Nanobody designs against the phosphocarrier protein HPr from Vallitalea

The signature residue of this site is a histidine, the one that carries the phosphoryl group in HPr proteins. Here it sits in a loop of Vallitalea HPr, beside a mostly helical surface that a nanobody covers with its CDRs and part of its framework. Every structure and every effect on binding below is computed, and none is measured.

Target sequence: MLMKSFIIRAETGLHARPATLFINKSKEFSSEIKVIKNKKEADGKKFLQVLSLGVLKDDLIYLKINGNDEKEAMSALEKLIINNFAV

Starting nanobody: QVQLVESGGGLVQAGGSLRLSCAASGNTSNIGMMGWYRQTPGSQRELVATILVIGGPFAGNTNYVDSVKGRFTISGDNAKNTVYLQMSSLKPEDTAVYYCNLIKEDAITGFLIEYWGQGTQVTVSS

A model of the two together, with the target as the first chain:
Amino acid sequence: MLMKSFIIRAETGLHARPATLFINKSKEFSSEIKVIKNKKEADGKKFLQVLSLGVLKDDLIYLKINGNDEKEAMSALEKLIINNFAV
Amino acid sequence: QVQLVESGGGLVQAGGSLRLSCAASGNTSNIGMMGWYRQTPGSQRELVATILVIGGPFAGNTNYVDSVKGRFTISGDNAKNTVYLQMSSLKPEDTAVYYCNLIKEDAITGFLIEYWGQGTQVTVSS
């Protein structure tokens, strides 16, 4: 199980294109992926759960990833977030 | 394919009101979220308001940027695949092109697809 924190810098927060990229990337991995904001937890592969967190620009989130490909999943999602979803 | 058509923009004096509409047509199955975003020249598109649209009883779960809370209201009509932005107490800083966004799930692959409208200009004069 891996856990890391990130600050979301995208102007739309985790909505629109950033949300689409994040959730679609999460679906590529078999590991369980959880997105956490203010002690609320969402399945990173479940569109409605992620969007209902209401992640805005400059919000702090945690990723909690557990599974056989957890290292690959964390690396890929970190790359998206650090590159500000620029692809 | 989904097409989004915004309407209701225009010129209004500060303190005034406008109602934007965004109608979705085409393959509108599995819509999850619709929203309004705005952009001024030289800036990136910013979130204004979002609403969860997914089937069954409409949850009404909405989200707003702080600068519009109490002044703007997003609402939806699931039967028409249409969302509205009621804008009240408009300020010159609300001047922007307003874009509709729609996110849906592809029924075959399960991946998310997003669509944008053409934009509608809102101009608030002092």
């Amino acid at each position: 199980m891996l856990m890391k924190s990130f600050i979301i810098r995208a102007e739309t927060g985790l909505h629109a294109r950033p949300a689409t990229l994040f959730i679609n990337k999460s679906k590529e991995f078999s590991s369980e992926i959880k997105v956490i904001k203010n002690k609320k937890e969402a399945d990173g592969k479940k569109f409605l759960q992620v969007l209902s967190l209401g992640v805005l620009k400059d919000d702090l989130i945690y990723l909690k990833i557990n599974g056989n490909d957890e290292k690959e999943a964390m690396s890929a999602l970190e790359k998206l977030i650090i590159n500000n979803f620029a692809v | 394919q989904v097409q989004l058509v915004e309407s209701g923009g225009g010129l209004v004096q500060a303190g005034g009101s406008l109602r934007l509409s965004c109608a979705a047509s085409g393959n509108t199955s599995n819509i999850g979220m619709m929203g309004w975003y705005r952009q001024t020249p030289g800036s990136q598109r910013e979130l204004v308001a979002t609403i969860l649209v997914i089937g069954g009883p409409f949850a009404g779960n909405t989200n707003y940027v702080d600068s519009v809370k109490g002044r703007f209201t997003i609402s939806g009509d699931n039967a028409k695949n249409t969302v509205y932005l009621q804008m009240s107490s408009l300020k010159p800083e609300d001047t922007a092109v307003y874009y509709c966004n729609l996110i849906k799930e592809d029924a075959i692959t399960g991946f998310l697809i997003e669509y944008w409208g053409q934009g509608t200009q809102v101009t608030v004069s002092s």

Residues are numbered sequentially along each chain, without an antibody numbering scheme. The starting nanobody is the first running best, and each design is built on the running best and compared with it.

Design 1. With L52I, the predicted hold of the binder on the target is about the same. The binder's Leu52, in CDR2, lies against the target's Leu48, Leu51 and Ser52. Isoleucine keeps only Ser52, while the binder's Phe58 picks up the target's Gln49 and Ser52, which may make up the difference. The change is not kept.

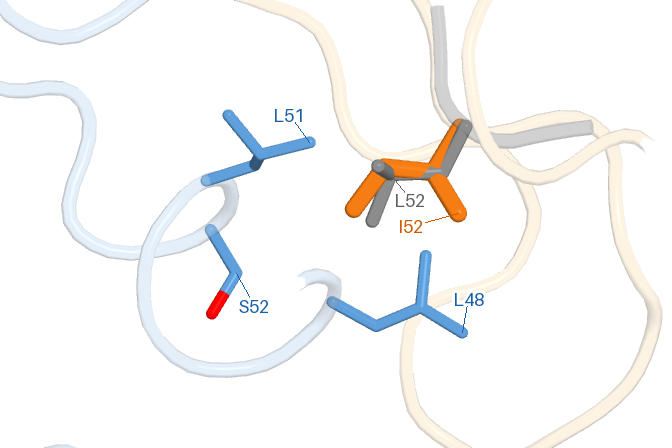
L52I beside the target's Leu48, Leu51 and Ser52, with the old side chain gray, the new one orange and target residues blue. Throughout, dashed lines are the polar contacts of just the one model drawn; the description keeps to bonds found in a majority of the models.

Design 2. T109D leaves this binder's predicted affinity roughly where it was. Neither threonine nor aspartate at this CDR3 position touches the target consistently. The pose does shift: the binder's Thr50 gains a hydrogen bond to the target's His15, while the binder's Tyr37 leaves the target's Thr12 and Ala16, among other exchanges. Gains and losses seem to cancel, and Thr109 stays.

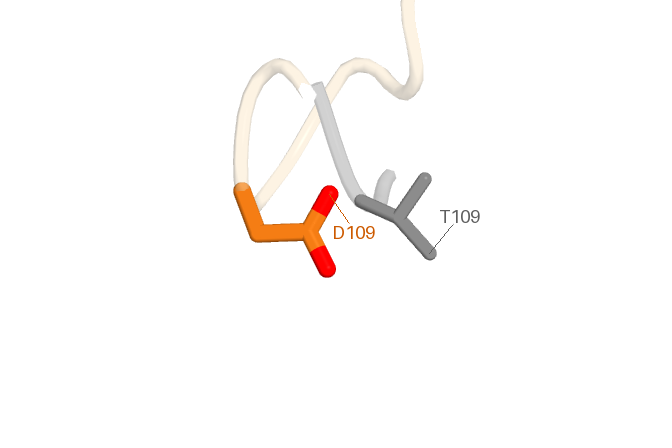
T109D, with no target residue near enough to be drawn.

Design 3. The binder bearing M33D/F111L/L112R is predicted to engage the target less tightly than the running best does. The binder's Met33, in CDR1, normally rests on the target's His15, Phe47 and Leu51. In CDR3, Phe111 touches the target's Asn24, and Leu112 fits against the target's Thr20, Ile23 and Phe47. The new design has no reliable pose. Placing charges on these largely nonpolar patches is a plausible cause, but no single change can be blamed, and all are dropped.

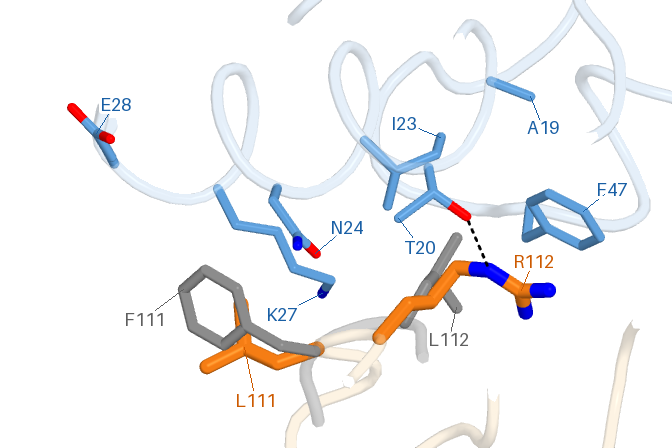
L112R and F111L near the target's Thr20, Ile23, Asn24, Lys27 and Phe47.

Design 4. The sequence containing M33W/T50S/F111Q is expected to bind more loosely. It replaces the binder's flexible Met33 with a rigid ring, trims CDR2's Thr50, which only grazes the target's His15, and puts a polar side chain where the binder's Phe111 meets the target's Asn24. The binder cannot be placed with confidence. Tryptophan may crowd the target's His15, Phe47 and Leu51, though its effect is not isolated. None of the changes is kept.

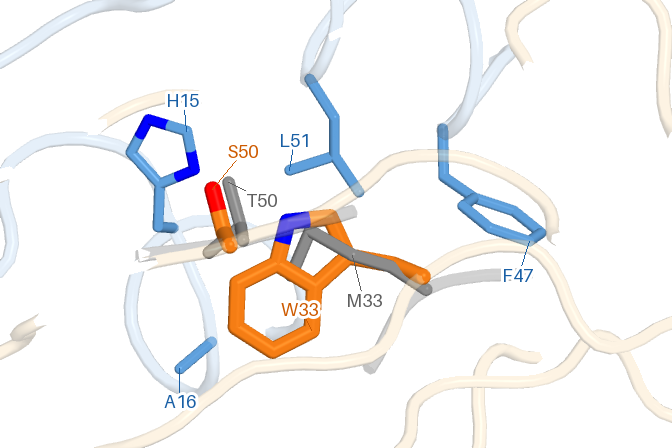
M33W and T50S near the target's His15, Ala16, Phe47 and Leu51.

Design 5. The bottom line on E114I is poorer predicted binding. The binder's Glu114, in CDR3, lies along the target's Arg17 and hydrogen-bonds to its backbone. An isoleucine side chain cannot accept that bond, which probably explains why no dependable pose emerges. Glu114 stays.

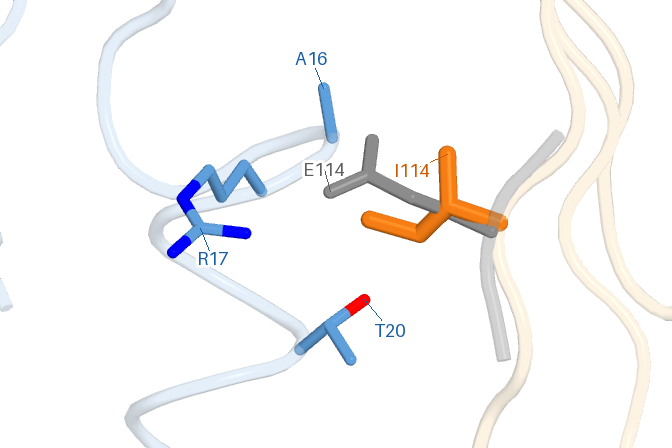
E114I next to the target's Ala16, Arg17 and Thr20.

Design 6. Given I103F/G110E/L112H, predicted binding drops sharply. All of these positions are in CDR3, where Ile103 contacts the target's Ala16 and Phe47, the backbone of Gly110 bonds to the target's Lys27, and Leu112 meets the target's Thr20, Ile23 and Phe47. The resulting pose is uncertain. Rings at 103 and 112 may be too bulky for this closely fitted patch, but the design cannot separate its changes. The running best stands.

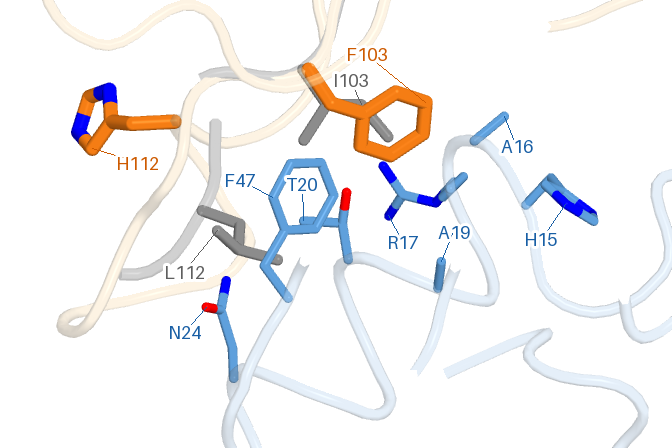
L112H and I103F laid onto the earlier design's pose, near the target's Ala16, Thr20, Asn24 and Phe47.

Design 7. With L112I, the modelled hold on the target tightens. Isoleucine keeps the leucine's contacts with the target's Thr20, Ile23 and Phe47 and the backbone hydrogen bond to Asn24, and it also packs against Asn24 and Lys27. Nearby, the binder's Ile103 gains the target's Thr20 and Leu51, and the binder's Glu105 gains the target's Phe47. Moving the branch closer to the backbone appears to let CDR3 settle more snugly on the helices. This becomes the running best.

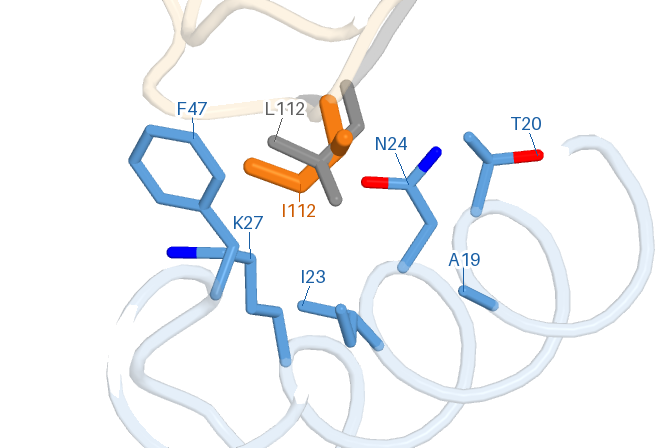
L112I against the target's Thr20, Ile23, Asn24, Lys27 and Phe47.

Design 8. E114I, now in the Ile112 background, lowers predicted affinity. This time there is a pose to inspect: isoleucine touches the target's Ala16, Arg17 and Thr20, but the glutamate's hydrogen bond to the Arg17 backbone is gone. The binder's Ile103 also loses the target's Thr20 and Leu51, and the binder's Met33 loses the target's His15. Nonpolar packing seems a poor substitute for this polar anchor, and Glu114 stays.

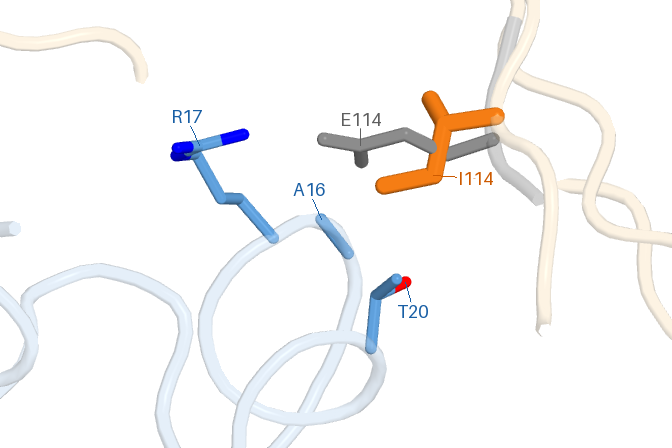
E114I in the Ile112 background, beside the target's Ala16, Arg17 and Thr20.

Design 9. The binder bearing L52R is expected to engage the target far less tightly than the running best does. In the running best, the binder's Leu52 touches only the target's Ser52, though the target's Leu48 and Leu51 are nearby. Arginine yields no trustworthy pose, perhaps because a long, charged side chain suits these leucines badly. It is discarded.

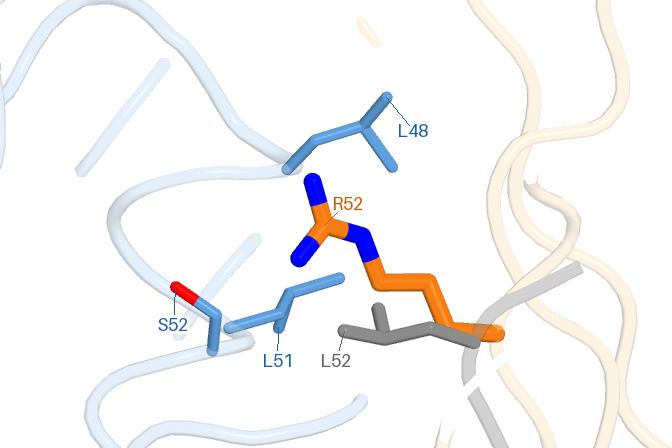
L52R near the target's Leu48, Leu51 and Ser52.

Design 10. The sequence containing L52V is predicted to bind much more loosely. Valine is nonpolar like the binder's Leu52 but one carbon smaller, and it too gives no reliable pose. Since isoleucine was tolerated in the starting background, the position may need an aliphatic side chain of that size. The modest contact with the target's Ser52 does not explain so large a loss. Leu52 stays.

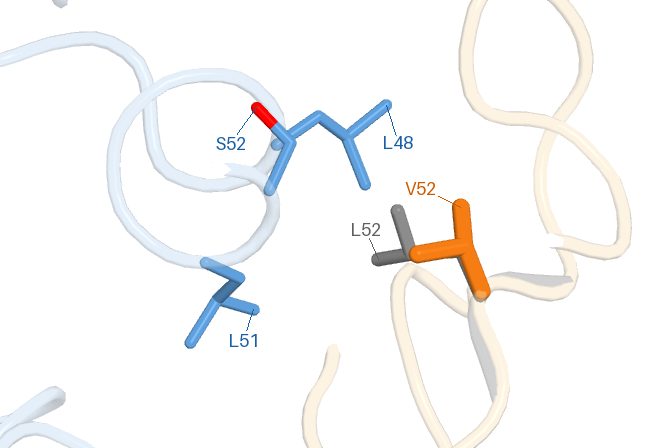
L52V laid onto the earlier design's pose, near the target's Leu48, Leu51 and Ser52.

Design 11. For G110Y, the bottom line is that predicted binding is largely unaffected. This CDR3 position bonds to the target's Lys27 through its backbone, which tyrosine does just as glycine did, and the ring adds no contact. Elsewhere, the changes include the binder's Ile54 gaining the target's Leu48 and the binder's Ile103 losing the target's Phe47. Gly110 is retained.

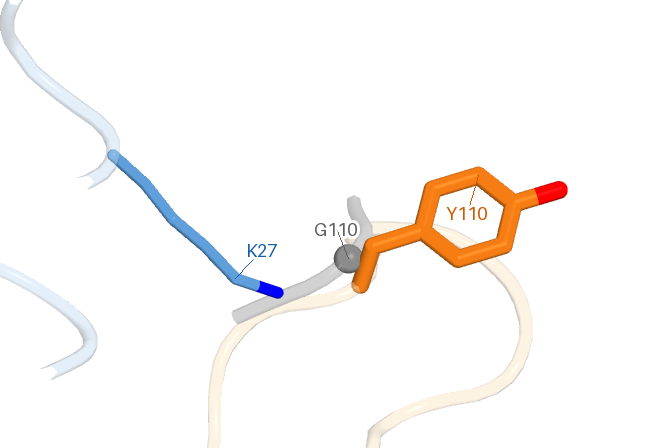
G110Y beside the target's Lys27.

Design 12. Given I112H, computed binding falls steeply. The binder's Ile112 is nested among the target's Thr20, Ile23, Asn24, Lys27 and Phe47, and with histidine the binder has no well-defined pose. A flat, polar ring probably matches neither the shape nor the chemistry of this spot. The change could also account for the loss in design 6, and it is not kept.

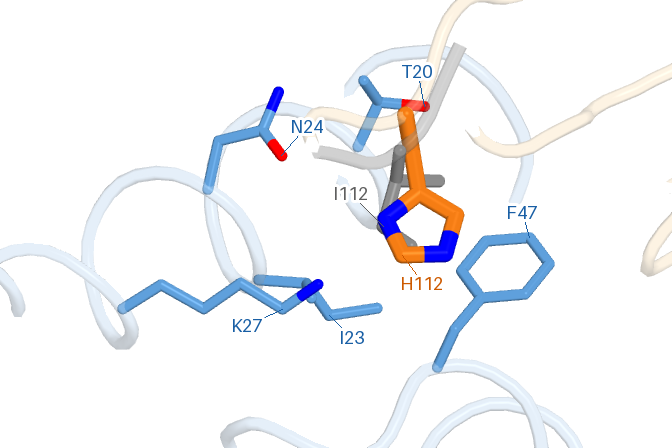
I112H among the target's Thr20, Ile23, Asn24, Lys27 and Phe47.

Design 13. With I112F, the predicted hold loosens greatly. Phenylalanine offers a fully nonpolar side chain to the patch around the target's Ile23 and Phe47, yet the pose is again unreliable. Taken with histidine, this suggests that the trouble is lack of room for a ring, more than polarity. Ile112 remains.

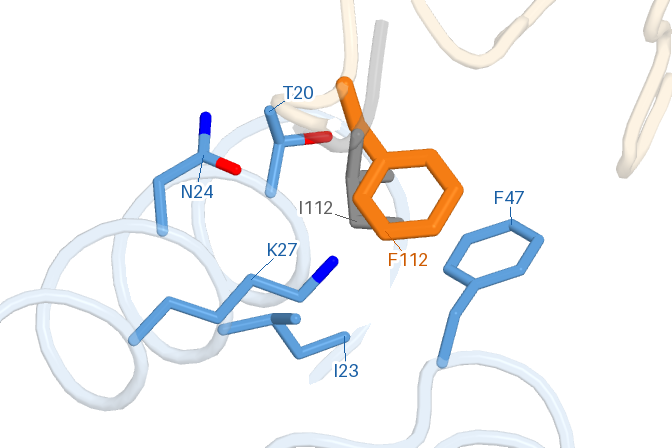
I112F among the target's Thr20, Ile23, Asn24, Lys27 and Phe47.

Design 14. F111R raises this binder's predicted affinity. Arginine lies against the target's Asn24 as phenylalanine did, with no new hydrogen bond or salt bridge. The only addition is that the binder's framework Glu46 approaches the target's Glu11, a pairing of like charges that would not be expected to help. A polar side chain may suit the surface around that asparagine, but the contacts do not explain the gain. This is the new running best.

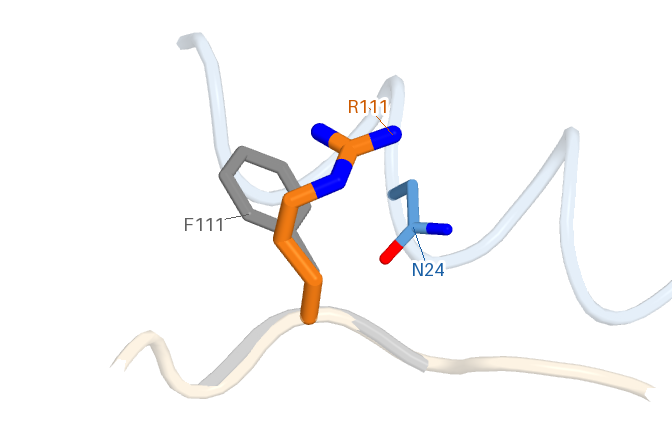
F111R next to the target's Asn24.

Design 15. The binder bearing I112A is predicted to engage the target about as tightly as the running best does. Alanine keeps the target's Thr20 and Ile23 and the backbone hydrogen bond to Asn24, while giving up the packing against Asn24, Lys27 and Phe47. That this costs so little suggests that a close backbone approach matters more here than filling the space. The change is not carried forward.

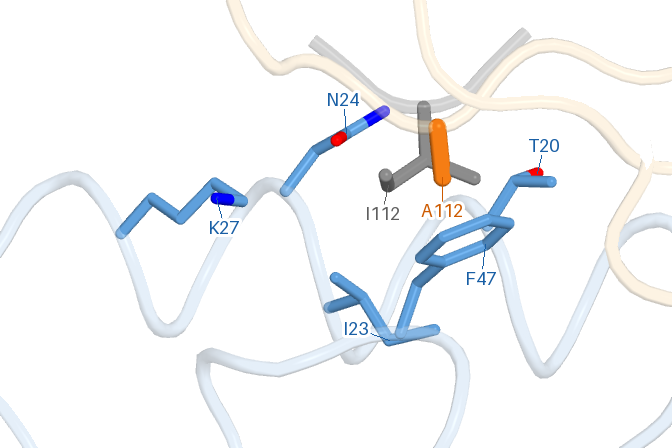
I112A facing the target's Thr20, Ile23, Asn24, Lys27 and Phe47.

Design 16. The sequence containing I112V is expected to bind more tightly. Valine touches the target's Thr20, Ile23 and Phe47 and keeps the backbone bond to Asn24, but lacks isoleucine's packing against Asn24 and Lys27. It may be the right size for a tight space, long enough to reach Phe47, which alanine misses, without crowding the helix. This design takes over as the running best.

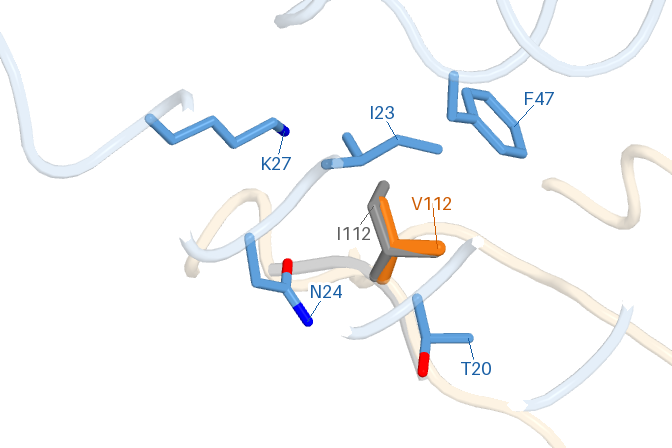
I112V facing the target's Thr20, Ile23, Asn24, Lys27 and Phe47.

Design 17. The bottom line on T28I/P57T/I113Y is improved predicted binding. Binder positions 28 in CDR1 and 57 in CDR2 have no lasting target contact before or after, and 113 in CDR3 only brushes the target's Thr20 either way. The visible gain is a backbone-to-backbone hydrogen bond between the binder's framework Leu47 and the target's Glu11. The effect may be indirect, through loop shape or pose, and cannot be assigned to any one change. All are carried forward.

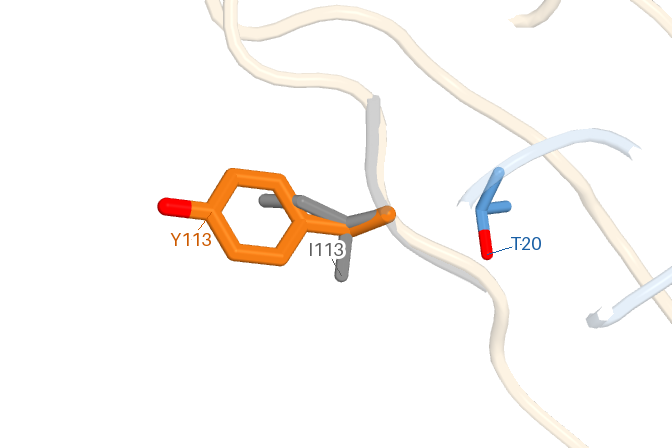
I113Y near the target's Thr20.

The best design overall is design 17, which differs from the start by T28I/P57T/F111R/L112V/I113Y. It is predicted to bind far better than the starting nanobody, and its interface is modelled with confidence.

Final nanobody: QVQLVESGGGLVQAGGSLRLSCAASGNISNIGMMGWYRQTPGSQRELVATILVIGGTFAGNTNYVDSVKGRFTISGDNAKNTVYLQMSSLKPEDTAVYYCNLIKEDAITGRVYEYWGQGTQVTVSS

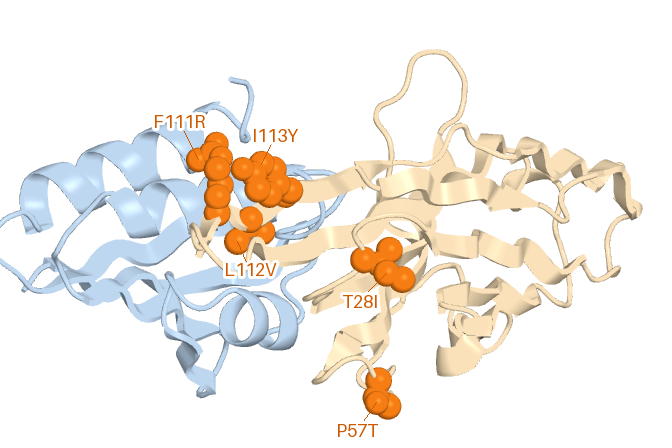
The final complex, with the target pale blue, the binder pale orange and the side chains that differ from the start shown as orange spheres.

On this target, the predictions favor a CDR3 that lies close against the helix running from Arg17 to Lys27. Binder position 112 does best with a compact aliphatic side chain, valine above all, set against the target's Thr20 and Phe47 while its backbone bonds to Asn24. Position 114 favors glutamate over isoleucine, apparently for its hydrogen bond to the target's Arg17 backbone. Arginine is preferred to phenylalanine at 111, and leucine or isoleucine suits 52, beside the target's Leu51 and Ser52. Position 110 bonds through its backbone and accepts glycine or tyrosine.

Other contacts persist without being tested alone. The binder's Glu105 forms a salt bridge with the target's Lys27, and the binder's Met33 and Ile103 give nonpolar cover to the target's His15, Ala16 and Leu51. The binder's framework residues Tyr37, Leu47 and Trp116 enclose the target's loop from Glu11 to Ala16.

The predictions argue against rings at binder position 112, arginine or valine at 52, and a nonpolar replacement such as isoleucine for Glu114. Aspartate or tryptophan at 33, phenylalanine at 103 and arginine at 112 are also suspect, though each appears only alongside other changes.